Mutational analysis of a minibinder against a DNA polymerase V subunit

The target is the autoproteolytic subunit of translesion error-prone DNA polymerase V from Bifidobacteriaceae.

Target sequence: MNKHSSSPEETHVLSIASLHRAPRPIPEALEAVHAGFPSVAQDYFFSDFSFDENIITHPATTYAVRVAGDSMQGAGIFDGDLLLVDRALDAEDSDIVIAALDGELTVKRLIAQPGVPPYLHPENPRYPNIAISDLQDFLIWGVVIGNYHFLSRKDSSWRPA

Starting binder sequence: SIRRVVLMMSSKALKDEEEKQESLKENSEQLKGLLSEEEIEEFVEKAYNAKNVVELHDIFEEAANKLAGEHPEVDVMFHIEVDEDAQ

Predicted complex (target, then binder):
């Protein structure tokens, strides 16, 4: 059931997938919901929790990112996890980010405090901090806003449509 | 049903000419009839010359945005696989 051990490597990106861009609502269905018609559609709109609607603020700039490695375990990010990453957010101190380092994507905590040179912090004591001033090419690709850790082996086979 | 367009490419194609050609052919086929021939050629040229995953992502995002803007009835997504090299 459990993997023997996490992959002993810097947490890095395996894949990036855009979210589905649903078609615009059908105007007749939207008006019916506003009019409060008793129907199956009414139950659908008032009784459901939707991750898309409740968690994702900017669907057009939010991506599902699969990761591997163990350098972020202290932040609850594990090998094989699926991250939600919003590229429209400005990264702030203590945000977990996906950073591009010489064109390669990695996951780190951004430390950007006044009076201190900024650095990238792994959430695992086995890995060193990375001073941003030491990097040739550095870009914050996006801010991690959420994490999904699969607890069932059936769910770990997720793929985009 | 909703028409769905899925664009996809592996970063392995950045270093593998055969995979690059096949991937770009498949993506071009998904775009036919939705983007102009000129827009498809621009996408292919940019993706062919991409240097890294960040550039590749930006190019696919641009194509998806154009398609979504011109065809709001189409459900567009894209997927970039990142090849694990020297681990």
């Amino acid at each position: 059931m459990n993997k023997h051990s996490s992959s002993p490597e810097e947490t890095h990106v395996l894949s990036i997938a855009s979210l589905h861009r649903a078609p615009r609502p059908i105007p007749e269905a939207l008006e019916a919901v506003h009019a409060g018609f008793p129907s199956v559609a009414q139950d659908y709109f008032f009784s459901d929790f939707s991750f898309d609607e409740n968690i994702i603020t900017h669907p057009a700039t939010t991506y599902a990112v699969r990761v591997a490695g163990d350098s972020m375990q202290g932040a609850g990010i594990f090998d094989g996890d699926l991250l939600l990453v919003d590229r429209a957010l400005d990264a702030e101190d203590s945000d977990i980010v996906i950073a591009a380092l010489d064109g390669e994507l990695t996951v780190k905590r951004l430390i950007a405090q006044p009076g201190v040179p900024p650095y990238l912090h792994p959430e695992n004591p086995r890995y060193p901090n990375i001073a941003i001033s030491d990097l040739q090419d550095f870009l914050i690709w996006g801010v991690v806003i959420g994490n999904y850790h699969f607890l069932s082996r059936k769910d770990s086979s997720w793929r985009p449509a | 049903s909703i028409r769905r367009v899925v664009l996809m490419m592996s970063s392995k194609a950045l270093k593998d000419e055969e995979e690059k050609q096949e991937s770009l052919k498949e993506n071009s086929e998904q775009l036919k009839g939705l983007l102009s021939e000129e827009e498809i050629e621009e996408f292919v040229e940019k993706a062919y010359n991409a240097k890294n995953v960040v550039e590749l992502h930006d190019i696919f995002e641009e194509a998806a945005n154009k398609l979504a803007g011109e065809h709001p009835e189409v459900d567009v997504m894209f997927h970039i696989e990142v090849d694990e090299d020297a681990q």

All structures and effects on binding described here are a prediction model's estimates, presumably reasonable but not measured.

1. The first design introduces Asp75→Ile into the starting binder, which serves as the reference until a better design replaces it. Asp75, in the binder's second strand, rests against target His20 and hydrogen-bonds to it and to the backbone of target Arg21. The mutation is predicted to weaken binding and is dropped. Ile75 finds no lasting contact, probably because a hydrocarbon side chain cannot replace those polar interactions.

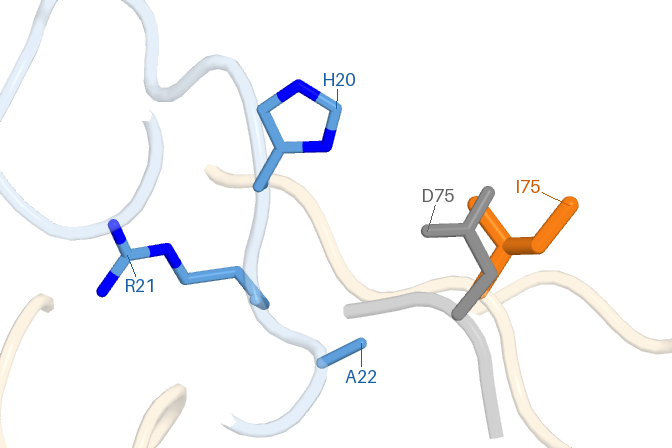
Asp75→Ile, with the old side chain in gray, the new one in orange, and target His20, Arg21 and Ala22 in blue. Here and below, any dashes link polar atoms that lie close in one sampled model; some don't hold up in repeat predictions, and the text doesn't count them.

2. His57→Phe alters a residue of the binder's fourth helix that lies against target Tyr63, Arg87 and Trp141 and hydrogen-bonds to the arginine. It is predicted to be beneficial, and this design becomes the reference. Phe57 gives up the hydrogen bond but keeps these neighbors and also reaches target Ile16. A nonpolar ring likely suits this largely aromatic and aliphatic patch better than an imidazole. Elsewhere, binder His79 gains contact with target Ala17, and binder Glu84 leaves target His12.

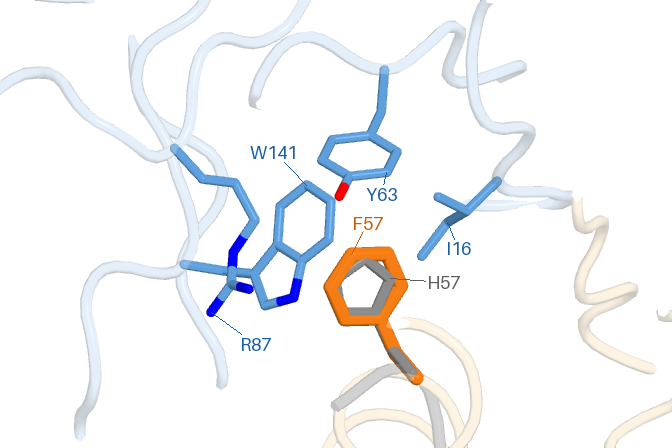
His57→Phe among target Ile16, Tyr63, Arg87 and Trp141.

3. Gln21→Glu changes a position in the second helix that has no persistent contact with the target. The effect is predicted to be neutral, and the reference stands. Glu21 likewise stays clear of the target, which may explain the tolerance, although a hydrogen bond between binder Asn65 and target Arg21 disappears.

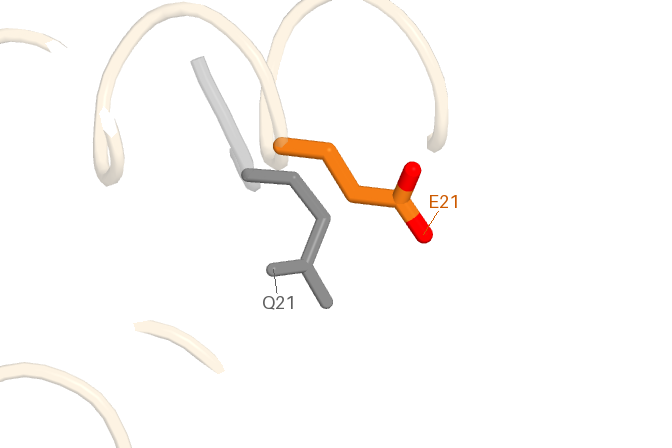
Gln21→Glu, with no target residue near enough to be shown.

4. Ile80→Pro + Val82→Met modifies the second strand, where the backbones of Ile80 and Val82 pair with target Ile16 and Leu14, respectively. Val82 also touches target Val13 and Leu14. The combination is computed to be unfavorable and is not kept. The binder sits differently, with Pro80 against target Val13 and Leu105, Met82 against target His12, and both pairings gone. Proline lacks an amide hydrogen and plausibly disrupts the shared sheet, though the methionine may contribute.

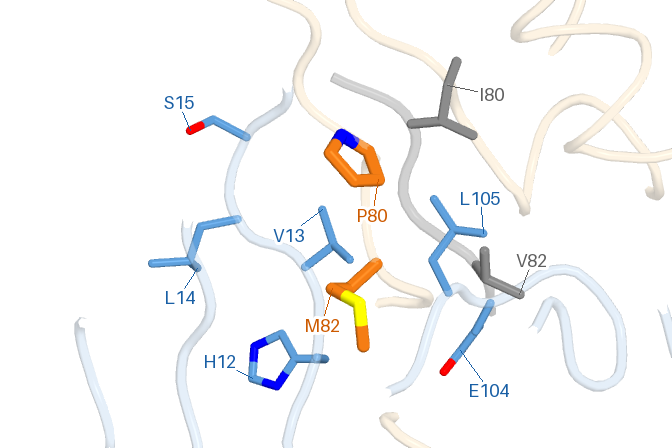
Ile80→Pro + Val82→Met near target His12, Val13, Leu14 and Leu105, with the old binder superimposed on the new pose.

5. This design carries Phe78→Gln + Gln87→His. Phe78, in the second strand, contacts target Ser18 and Tyr63 and hydrogen-bonds to the serine through its backbone, while the binder's terminal Gln87 only grazes target Glu104. The pair is predicted to be strongly deleterious and is discarded. Gln78 keeps the backbone bonds but loses the packing, and His87 has no stable partner. Removal of the aromatic ring is the likelier cause.

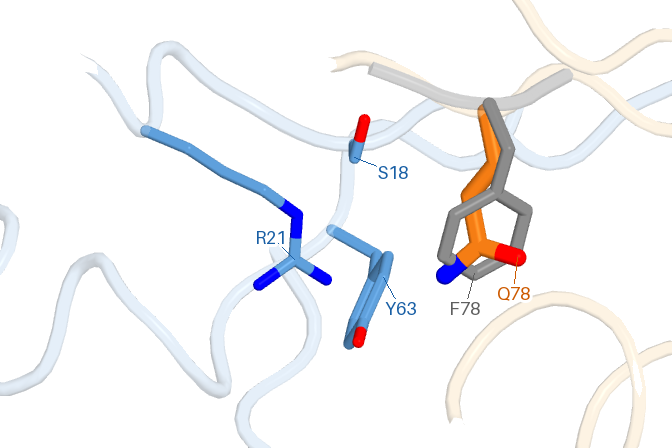
Phe78→Gln beside target Ser18, Arg21 and Tyr63.

6. Phe78→Trp + Glu81→Thr replaces the same ring, next to target Ser18 and Tyr63, along with a strand residue that brushes target Leu14 and Ser15. Binding is predicted to weaken, so the reference is retained. Trp78 preserves the old contacts and adds target Ile16 and Ala17, while Thr81 remains peripheral. Binder Glu61 loses its salt bridge to target Arg87 and settles against target Tyr63, and binder Glu84 trades contact with target Leu14 for a hydrogen bond to target His12. The larger indole may unsettle its surroundings, but its effect is not isolated.

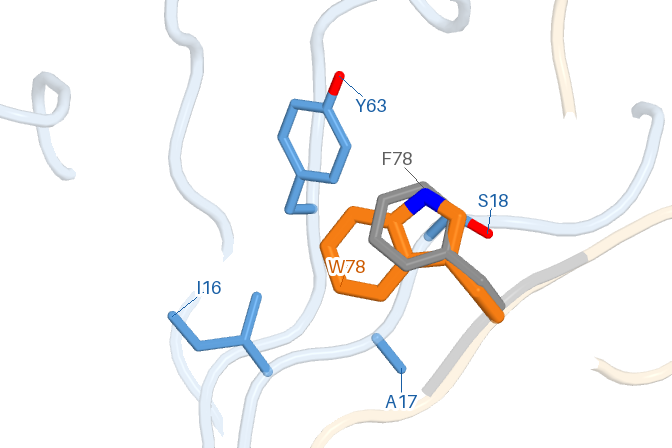
Phe78→Trp with target Ile16, Ala17, Ser18 and Tyr63.

7. In Glu61→Ile + Phe78→Gln, both original residues meet target Tyr63: Phe78 by packing, and Glu61, in the fourth helix, by a hydrogen bond. Glu61 also forms a salt bridge with target Arg87. The mutations are predicted to be very harmful and are not adopted. Ile61 simply leans on the tyrosine, Gln78 engages only target Ser18, and binder Phe57 loses contact with target Arg87. The resemblance to design 5 suggests that the missing ring accounts for much of the loss.

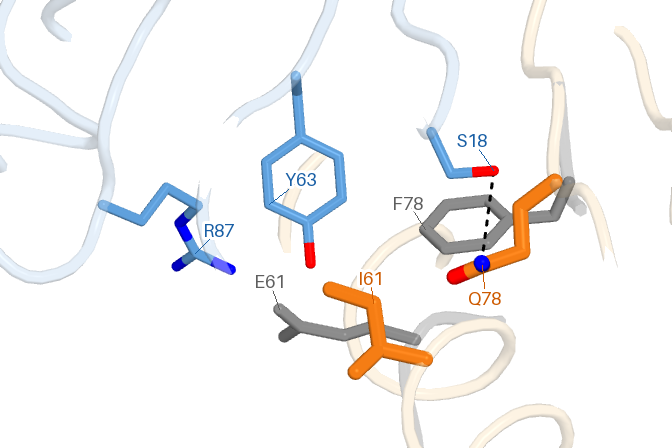
Glu61→Ile + Phe78→Gln near target Ser18, Tyr63 and Arg87.

8. Asn65→Tyr + Val82→Phe replaces a fourth-helix residue hydrogen-bonded to target Arg21 and the valine lying against target Val13 and Leu14. The design is computed to be highly unfavorable and is set aside. Tyr65 bonds instead to the backbone of target Ala60. Phe82 keeps the valine's contacts and extends to target Ser15, Ile16 and Leu105. Crowding by this ring or loss of the arginine bond could be responsible, and the design does not separate the two.

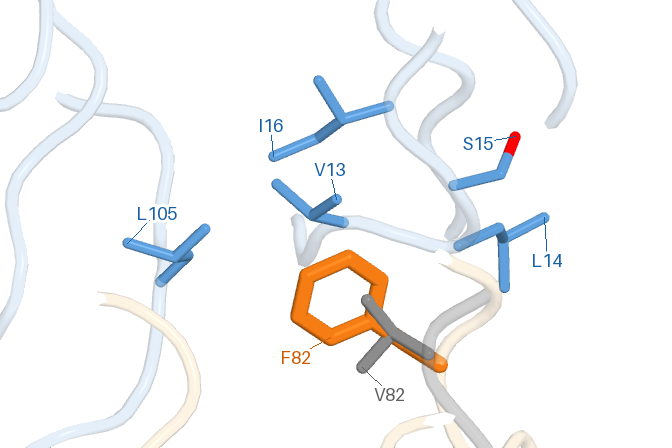
Val82→Phe with target Val13, Leu14, Ser15, Ile16 and Leu105.

9. Glu81→Leu + Glu84→Asn removes two acidic side chains. Glu81 skims target Leu14 and Ser15, while Glu84, in the loop after the second strand, touches target Leu14 and lies near the like charge of target Glu9. The change is predicted to be harmless but brings no gain, and is not carried forward. Leu81 stays marginal, and Asn84 meets target His12 and hydrogen-bonds to the backbone of target Val13. Relieving the charge repulsion apparently matters little at this edge.

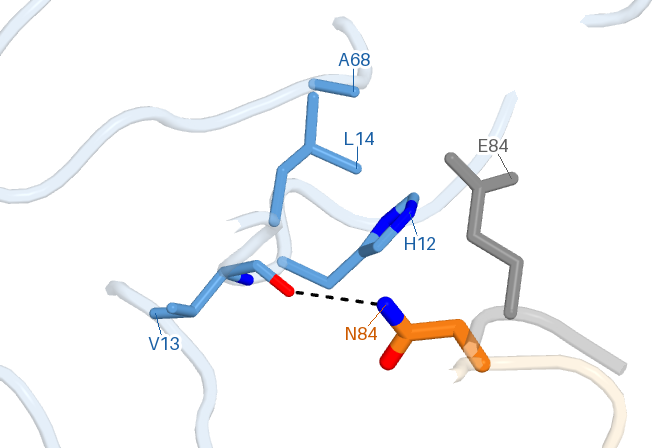
Glu84→Asn near target His12, Val13 and Leu14.

10. Phe57→Gln + Ala68→Tyr acts on the fourth helix, where Phe57 contacts target Ile16, Tyr63, Arg87 and Trp141, and Ala68 scarcely reaches target Arg21. It is predicted to weaken binding greatly, leaving the reference unchanged. Gln57 still touches target Ile16 and Trp141 and hydrogen-bonds to target Arg87 and Trp141, but loses the tyrosine. Tyr68 lies against target Arg21 and Arg24. As with histidine at position 57, hydrogen bonds seem a poor substitute for phenyl packing, although Tyr68 may share the cost.

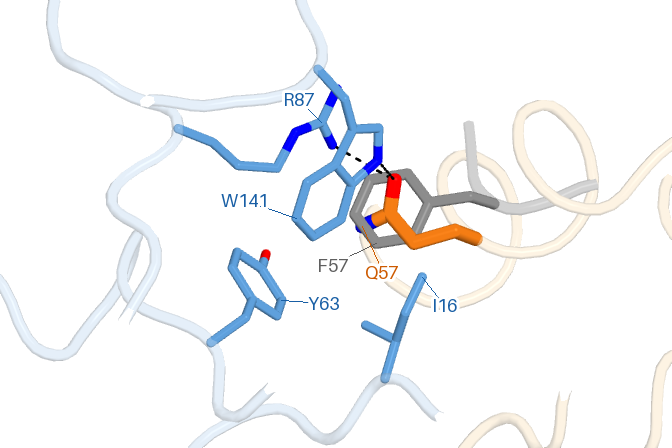
Phe57→Gln among target Ile16, Tyr63, Arg87 and Trp141.

11. Val82→Trp changes only the strand residue that touches target Val13 and pairs with target Leu14. The mutation is predicted to be strongly deleterious and is dropped. Trp82 retains these interactions and, like Phe82, adds target Ser15, Ile16 and Leu105. The contacts alone do not explain the loss. One possibility is that a bulky ring fits here only at the cost of strain.

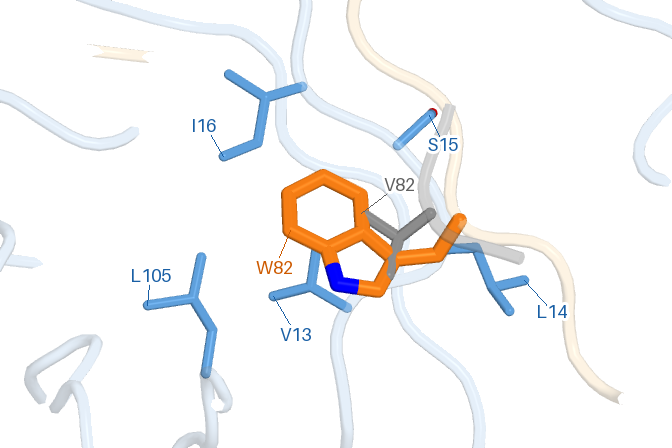
Val82→Trp with target Val13, Leu14, Ser15, Ile16 and Leu105.

12. Val6→Tyr + His79→Glu involves both binder strands. Val6, in the first, has no sustained target contact, and His79, in the second, touches target Ala17. The pair is predicted to strengthen binding, and this design becomes the reference. Tyr6 remains out of contact, Glu79 still touches the alanine, and binder Glu84 regains target His12. These small differences do not account for the gain, which might reflect charge or support of the binder's own sheet and cannot be assigned to either mutation.

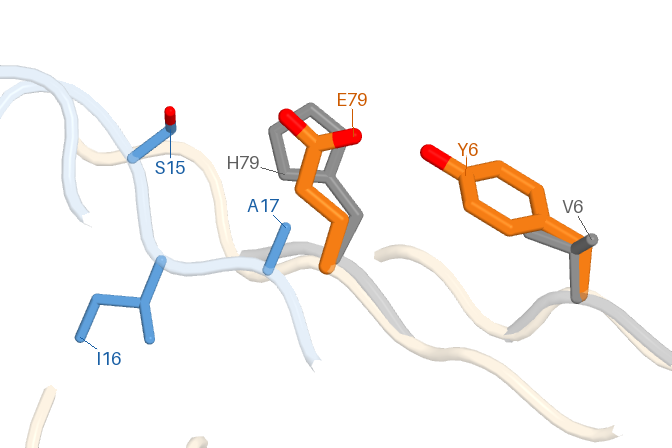
Val6→Tyr + His79→Glu with target Ser15, Ile16 and Ala17, the old binder being overlaid on the new pose.

13. Asp58→Asn + Phe78→Gln alters a fourth-helix residue at the fringe of target Arg87 and the ring adjoining target Ser18 and Tyr63. The result is computed to be very unfavorable, and neither mutation is kept. Asn58 remains marginal, while Gln78 holds on to the serine but not the tyrosine. Every design containing Gln78 suffers a large predicted loss whatever its companion mutation, which points to Phe78 as an anchor.

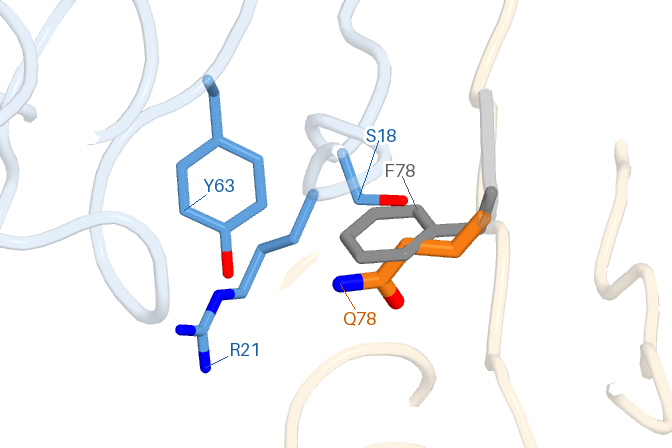
Phe78→Gln shown with target Ser18, Arg21 and Tyr63.

14. Arg4→Tyr replaces a first-strand residue that makes no consistent target contact in the reference. It is predicted to leave binding essentially unchanged and is not adopted. Tyr4 does reach target His20, but this added contact seems to be worth little.

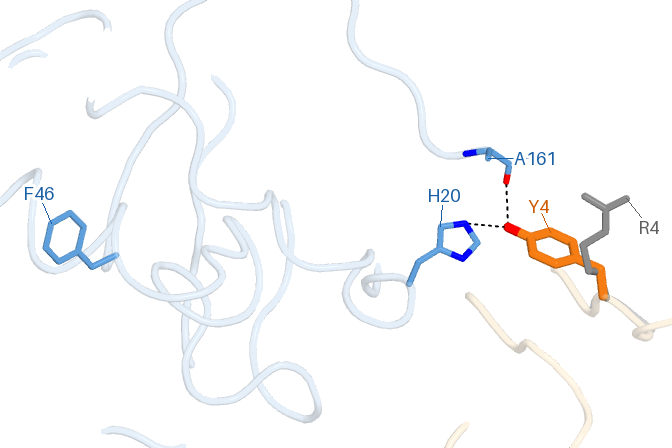
Arg4→Tyr with target His20, Phe46 and Ala161.

15. Ser1→Thr + Glu61→Ala changes the binder's first residue, which has no regular target partner, and the glutamate bonded to target Tyr63 and Arg87. The combination is predicted to be neutral, and the reference stands. Neither new residue engages the target. The hydrogen bond and salt bridge of Glu61 thus appear dispensable, perhaps because they barely repay the cost of shedding water.

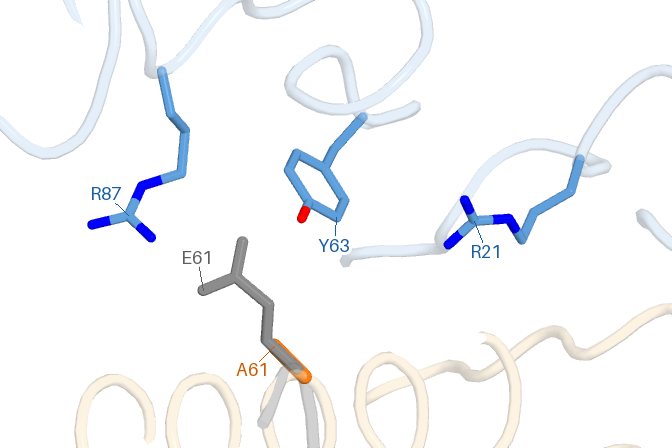
Glu61→Ala near target Arg21, Tyr63 and Arg87.

The best design overall is design 12, which carries Val6→Tyr + His57→Phe + His79→Glu. It is predicted to bind much better than the starting binder, and its interface is modelled with confidence.

Final binder sequence: SIRRVYLMMSSKALKDEEEKQESLKENSEQLKGLLSEEEIEEFVEKAYNAKNVVELFDIFEEAANKLAGEHPEVDVMFEIEVDEDAQ

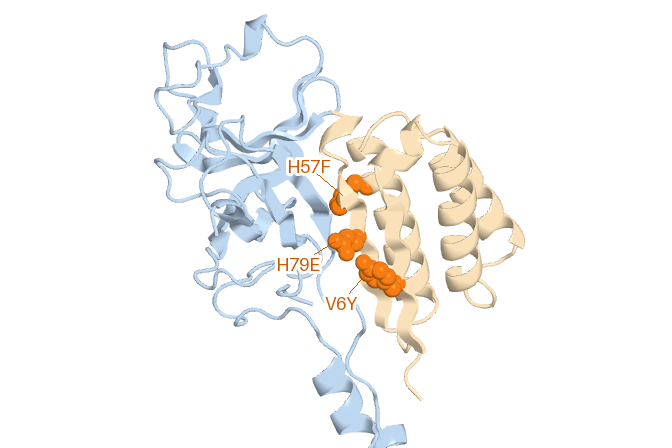
The final complex, with the target in pale blue, the binder in pale orange, and side chains that differ from the start as orange spheres.

The predictions favor a binder that pairs a strand with the target, using the backbones of positions 78, 80 and 82 against target Ser18, Ile16 and Leu14. They favor phenylalanine at 78, against target Tyr63, and at 57, on the patch formed by target Ile16, Tyr63, Arg87 and Trp141. Position 75 does better with a hydrogen-bonding aspartate beside target His20, and position 82 with a compact valine. Binder Tyr6 and Glu79 are favored as a pair for unclear reasons, while binder positions 1, 4, 21, 61, 81 and 84 each tolerate at least one substitution. The predictions argue against isoleucine at 75 and bulky rings at 82 and, from combined mutations only, against glutamine at 57 or 78, tryptophan at 78 and proline within the paired strand.